# A two-helix minibinder against a Lactobacillaceae PRD domain-containing protein

Target sequence: MGTIDPGLPDAPYISLESIISGSEMEKLDKALQVCMTTEQLQQFKEQLIHSFSLERVINSITILDAHLVMDNIDRAINKFNQLSGHQLGNITKMSLYVHVSCLIERLIRNEPITSYDLEQLSDTEDQRLFKWIKESFSVIEKIYSVEIPASEYGYIFDIIQADA

Starting binder: SKERIEELNFLIVFLFRKAKRVYMEIREAPTERKYKKYNALLSILSELIPEFRREVAEYEAAQ

In silico complex, binder last:
Amino acid sequence: MGTIDPGLPDAPYISLESIISGSEMEKLDKALQVCMTTEQLQQFKEQLIHSFSLERVINSITILDAHLVMDNIDRAINKFNQLSGHQLGNITKMSLYVHVSCLIERLIRNEPITSYDLEQLSDTEDQRLFKWIKESFSVIEKIYSVEIPASEYGYIFDIIQADA
Amino acid sequence: SKERIEELNFLIVFLFRKAKRVYMEIREAPTERKYKKYNALLSILSELIPEFRREVAEYEAAQ
């Protein structure tokens, strides 16, 4: 088991190829090459025009699910930024998009993760941050008609506390 | 432009779905390799999503 050598390029293409297999690698190559080559960008554009319209891409149920859920999570993040006086970094926001999107799906299936040790949130600063998180992310409960248990707010707390 | 919006949307949706899949794999059996994959996906999304939102806002303002 080798450690990644800092001298070798950690190129997104190679790393993403190892993450993605088969037909997903082909889509990822197209995605990465939007930023890299003109020829592949042109073919990607032609594929999109034939397969999707701009209005279908923006208004489709698939697109609305992804971007709509991100917009809804942004409402919680903006509330948190207001309450805490801090602006969460972009990587933390992406982590929240992924985590909270998965959380909503678990809650809809009545499958919350209940194993978080809430007793580790004992000091006053942790409790205040936890309170801000509950106030901020409660909008998700209203939008999706779900209840977020304290354990799941704890996982959100861990993500936000790791914000650099 | 419409073409750039469509390209960014395809990339974002694809990469977001992949990030959710890798996230679930980490929950089941965490490894350093899976965390590297996840962090790479988050890094790419952190560049694409703001650009997509800017492009949509500019397109809508021009309509």

The target is a PRD domain-containing protein from Lactobacillaceae, and the site is largely helical. Binder helix 1 sets F16 against a patch that includes target M70, Y97 and V98, while helix 2 gathers L42, L45 and I49 around target M94. Target D71, D74 and E105 supply acidic partners.

All structures and outcomes here are computed, so each verdict reflects a predicted interface and not a measured affinity. Each round starts from the working design, the best so far, and every replacement is in the binder.

## The ends of the helices

Round 1. With E3→R, the binder is predicted to bind far less avidly. E3 has no stable target contact, and the variant cannot be placed reliably, so the contacts do not explain the cost of this charge reversal.

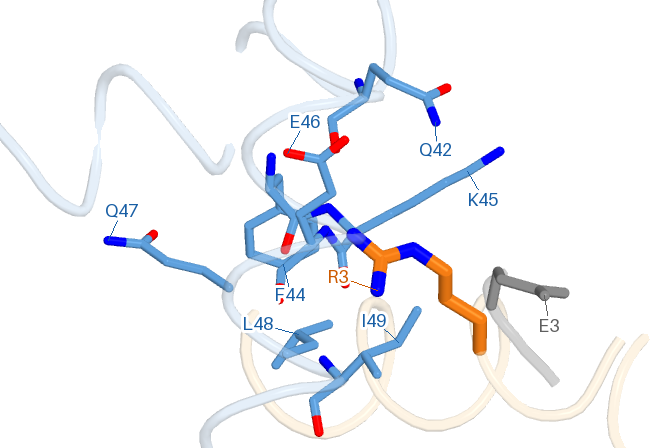
E3→R overlaid on the earlier pose near target K45, E46 and Q47, with the old side chain gray, the new one orange and target residues blue. In every panel, a dashed line is a polar contact in that particular model; only those that persist from model to model count as bonds in the text.

Round 2. The replacement is R53→F; predicted binding is greatly diminished. R53, in helix 2, forms salt bridges with target D71 and D74 and a hydrogen bond to target Y97. Phenylalanine can supply neither kind of bond, which may be why no dependable binding mode emerges.

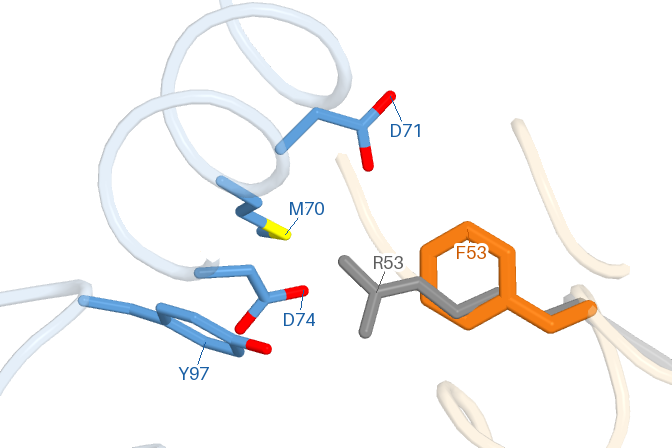
R53→F overlaid on the earlier pose, with target M70, D71, D74 and Y97.

Round 3. Two changes are made, E7→Q in helix 1 and K36→A in helix 2. The computed outcome is a steep decline. E7 only grazes target L48, as K36 does target D10, and the variant's placement is uncertain. Such light contacts explain little, and neither replacement can be blamed alone.

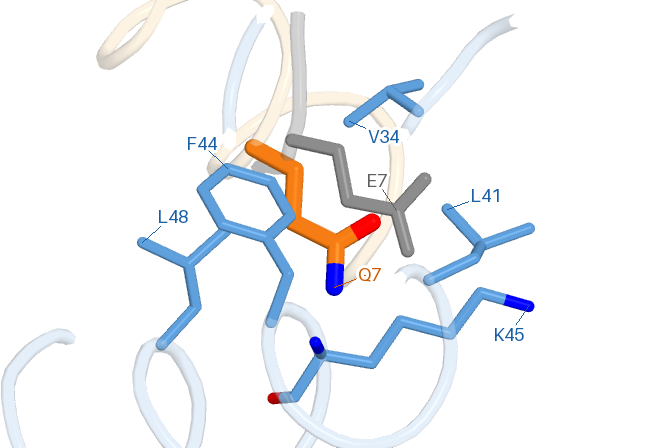
E7→Q overlaid on the earlier pose, with target F44, K45 and L48.

## Along helix 2

Round 4. With L42→M, the binder is expected to hold the target much more weakly. L42 rests against target M94 and S95, whereas the methionine variant has no trustworthy pose. Both side chains are hydrophobic, so the spot may prefer branched leucine to a longer, more flexible chain.

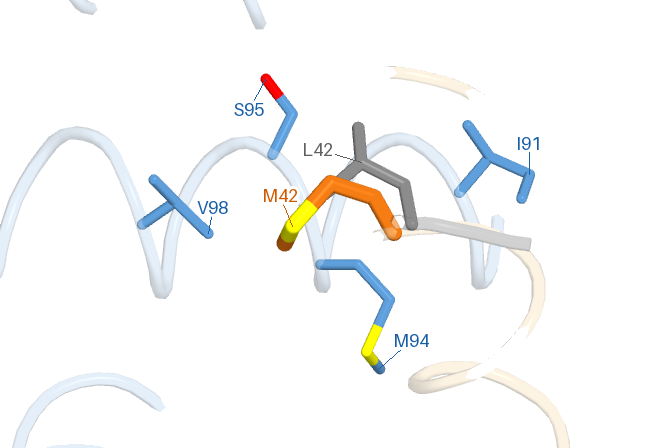
L42→M overlaid on the earlier pose, with target I91, M94, S95 and V98.

Round 5. The replacement is K37→L; predicted binding is enhanced. Lysine has no lasting partner, while leucine packs against target C35, plausibly a better match for that fairly nonpolar side chain. Elsewhere, binder L15 meets target F44 and binder R17 pairs with target E55, although binder N9 leaves target I63. K37→L is the first replacement carried into the working design.

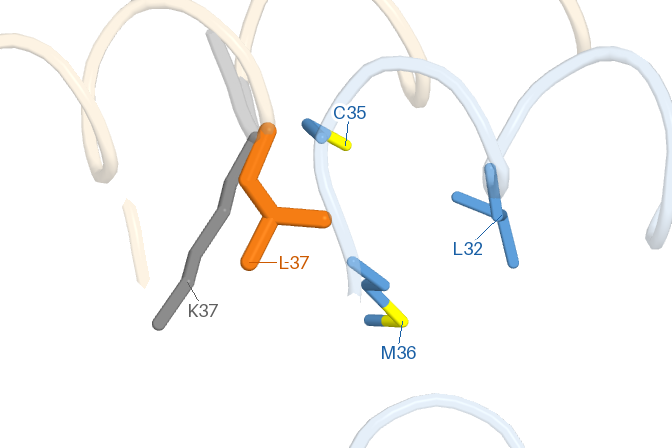
K37→L with target L32, C35 and M36, the old binder overlaid on the new pose.

Round 6. The binder receives K36→G and E47→K, and the modelled outcome is a decline. Position 36 gives up a faint contact with target C35, and position 47 has no steady partner in either form. Binder E7 also loses its hydrogen bonds to target S21, and binder F10 its packing against target I19. Glycine may loosen the helix, but its effect cannot be separated from the charge reversal.

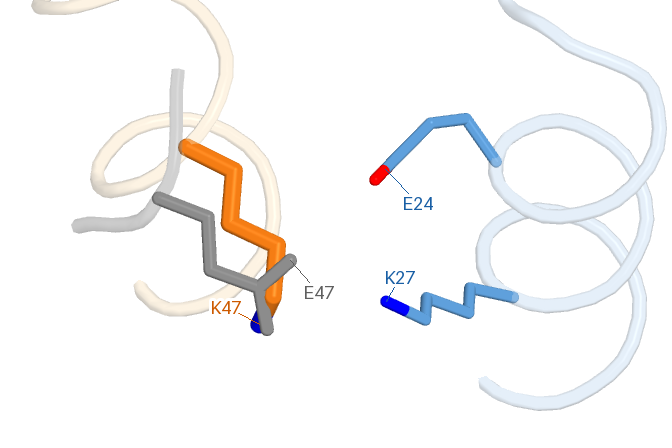
E47→K with target E24 and K27.

## Around target H67, M70 and D74

Round 7. With N9→Y, the prediction is for far weaker binding. N9, in helix 1, hydrogen-bonds to target H67, and the tyrosine variant settles into no reliable arrangement. A large ring may not fit where the small amide does.

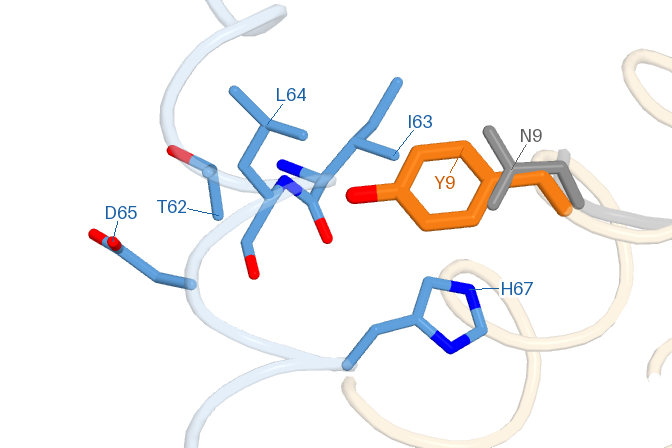
N9→Y overlaid on the earlier pose, with target I63, L64, D65 and H67.

Round 8. The replacement is I49→T; computed binding is diminished. From helix 2, isoleucine spans target M70, M94 and Y97, but threonine reaches only M94. The smaller, more polar side chain probably leaves this hydrophobic patch poorly covered, and a new contact between binder F10 and target S51 does not make up for it.

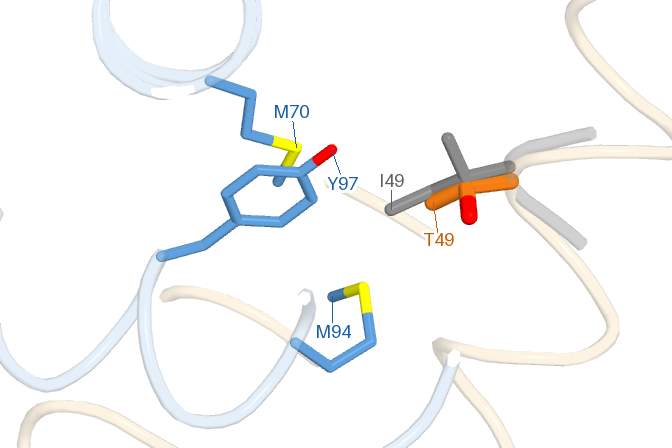
I49→T with target M70, M94 and Y97.

Round 9. The change is R53→A, and the predicted outcome is a decline. The salt bridges to target D71 and D74 disappear, and alanine makes no steady contact in their place. Both a large and a small nonpolar residue have now fared worse than arginine, which suggests that its charge and reach matter here.

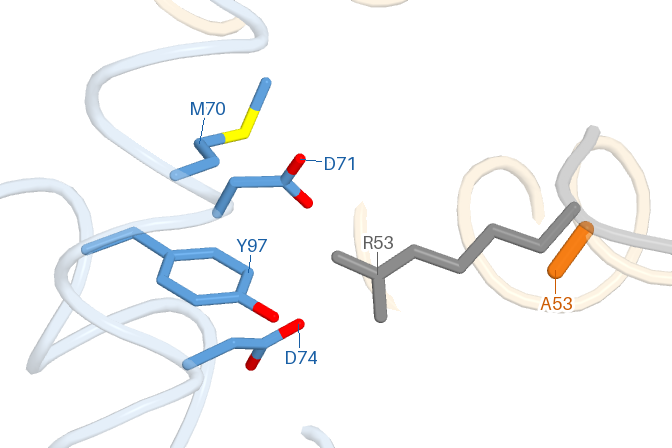
R53→A with target M70, D71, D74 and Y97.

## The target surface from S21 to C35

Round 10. With A40→V, the binder is predicted to bind much as before. Alanine, in helix 2, brushes target A31, L32 and C35, and valine sits more firmly against A31 and C35. Binder R33 and K36 gain hydrogen bonds to the target backbone, while binder L15 loses target L28. The added contacts bring no clear benefit, and A40 stays.

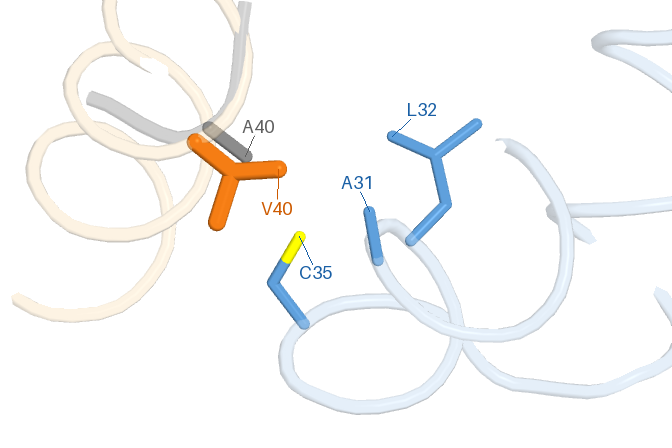
A40→V with target A31, L32 and C35.

Round 11. The replacement is R4→Q; modelled binding is sharply diminished. R4, early in helix 1, lies against target E24 and forms a salt bridge with it, despite the like charge of target K27 nearby. The glutamine variant cannot be positioned with confidence. The lost attraction seems to matter more than any relief from repulsion.

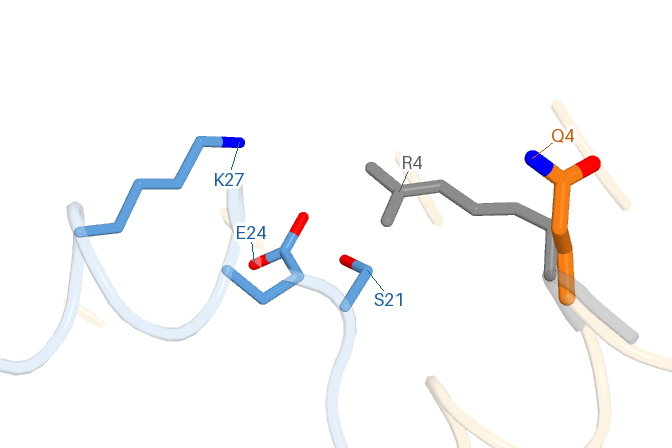
R4→Q overlaid on the earlier pose, with target S21, E24 and K27.

Round 12. Helix 2 receives I44→V, and the computed outcome is essentially no change. Isoleucine nestles against target L28, A31 and L32, whereas valine only skims target K27 and A31. Binder E7 picks up target I20 but also nears the like charge of target E24. This patch appears to tolerate lighter packing, though the working design keeps I44.

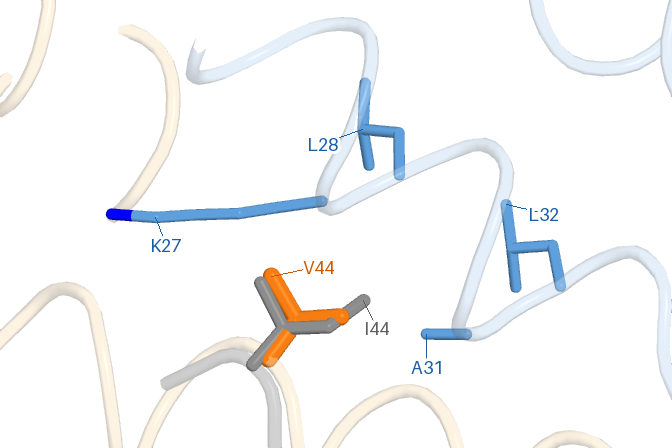
I44→V with target K27, L28, A31 and L32.

Round 13. With E7→S, the binder is expected to bind far less avidly. In the working design, E7 touches target S21 and hydrogen-bonds to both its backbone and its side chain. The variant has no convincing pose. Serine may be too short to keep those bonds, and the lost charge may also count, since the glutamine in round 3 is neutral too, although it was not tested alone.

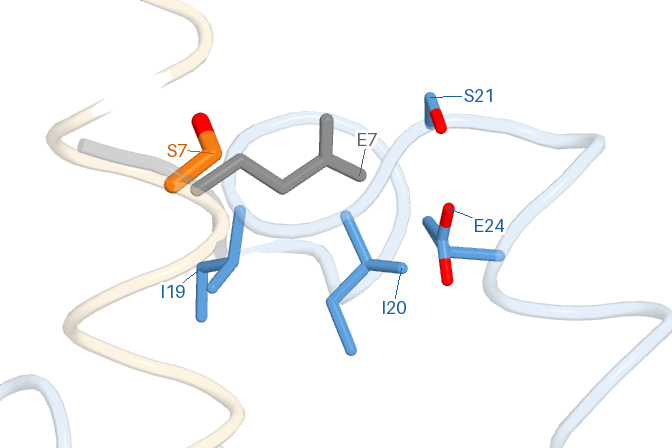
E7→S overlaid on the earlier pose, with target I19, I20, S21 and E24.

## The middle of helix 1 and the start of helix 2

Round 14. The replacement is V13→T; predicted binding is preserved. Both residues lie against target I63, presumably because threonine shares valine's branched shape. Binder E7 gains target I20, and binder I44 loses target L28. V13 is retained.

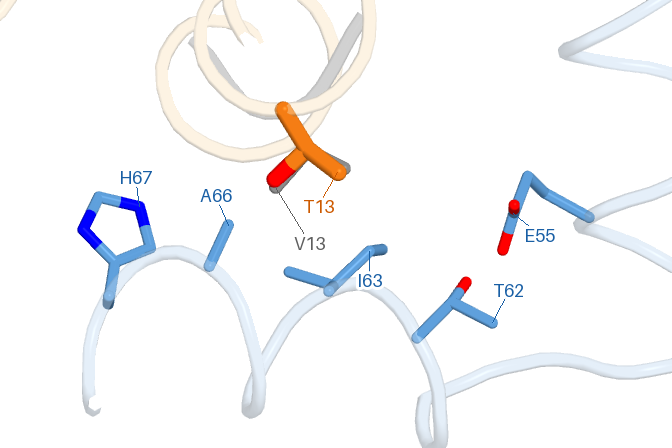
V13→T with target T62, I63, A66 and H67.

Round 15. Two changes are made, K18→A and R33→Q. The predicted outcome is a large improvement. K18 lies against target F44 and hydrogen-bonds to target Q47, while alanine contacts target L48 instead. R33 grazes target C35 and Q40, and glutamine keeps only the light touch on C35.

The aromatic residues of helix 1 also change partners. Binder F10 trades target L48 for L16 and I20, and binder F14 trades target F44 and Q47 for L16. Removing long, charged side chains may let the helix settle better against this hydrophobic surface, but neither replacement can be credited alone. Both join the working design.

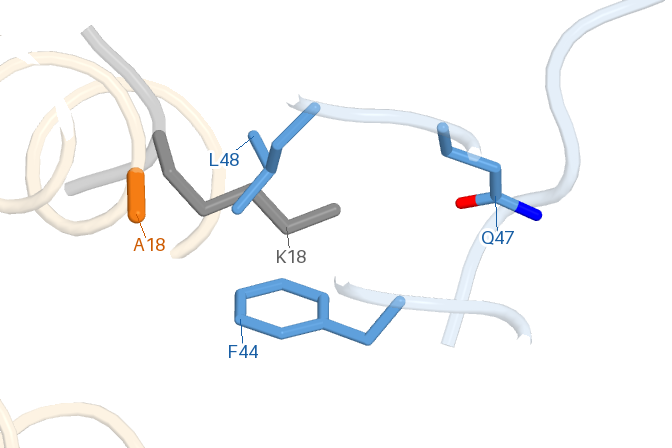
K18→A with target F44, Q47 and L48.

Round 16. With K20→H, the binder is predicted to bind more avidly. Lysine lies along target V98, S101 and C102, with a hydrogen bond to S101 and a salt bridge to target E105. Histidine instead packs against target H99 and C102 and hydrogen-bonds to target R106. Its mostly neutral ring can accept a hydrogen bond, which may suit a spot beside arginine.

Farther along the helix, binder N9 exchanges its bond to target H67 for bonds to the backbone of target L64 and A66, and binder I12 also leaves H67, so the gain may not be purely local. The replacement is kept.

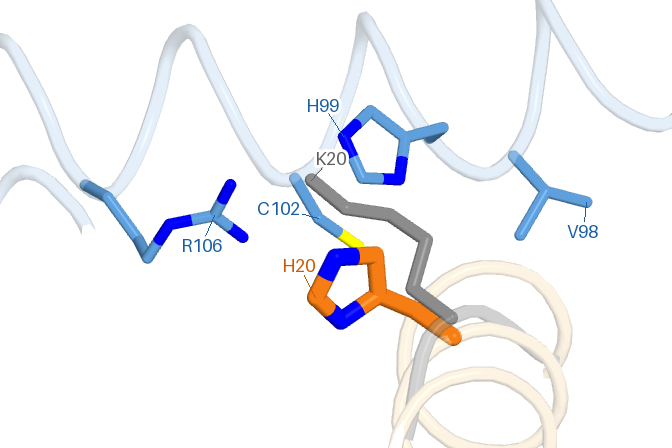
K20→H with target V98, H99, C102 and R106, the old binder overlaid on the new pose.

## The whole interface

The best design overall carries K18→A, K20→H, R33→Q and K37→L. Its interface is modelled with confidence, and its predicted binding is far better than that of the start.

Final binder: SKERIEELNFLIVFLFRAAHRVYMEIREAPTEQKYKLYNALLSILSELIPEFRREVAEYEAAQ

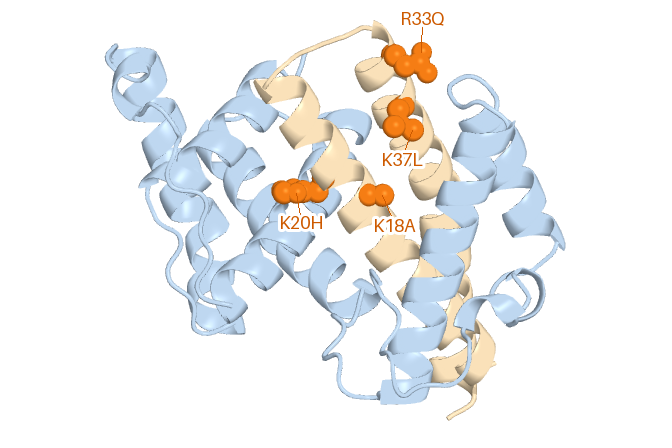
The final complex, with the target pale blue, the binder pale orange and side chains that differ from the start as orange spheres.

The predictions favor a hydrophobic center, with leucine at binder position 42 against target M94 and isoleucine at 49 across target M70, M94 and Y97. Binder F16, L45 and F52 share this surface, though no round tests them. Around it, the predictions favor specific polar partners: binder R4 for target E24, binder R53 for target D74 and Y97, and the small amide of binder N9 for the backbone near target L64. Glutamate is preferred at position 7, even though it has no steady contact in the final model.

In place of the starting lysines, the models prefer leucine at binder position 37, beside target C35, and histidine at 20, beside target R106. Alanine at 18 and glutamine at 33 are supported only as a pair. Positions 13, 40 and 44 accept the modest changes tried without clear gain.

The predictions argue against removing the arginine at binder position 4 or 53, and against tyrosine at 9, methionine at 42 or threonine at 49. They also disfavor arginine at 3 and the pairing of glycine at 36 with lysine at 47, so a position with little target contact is not necessarily free to change.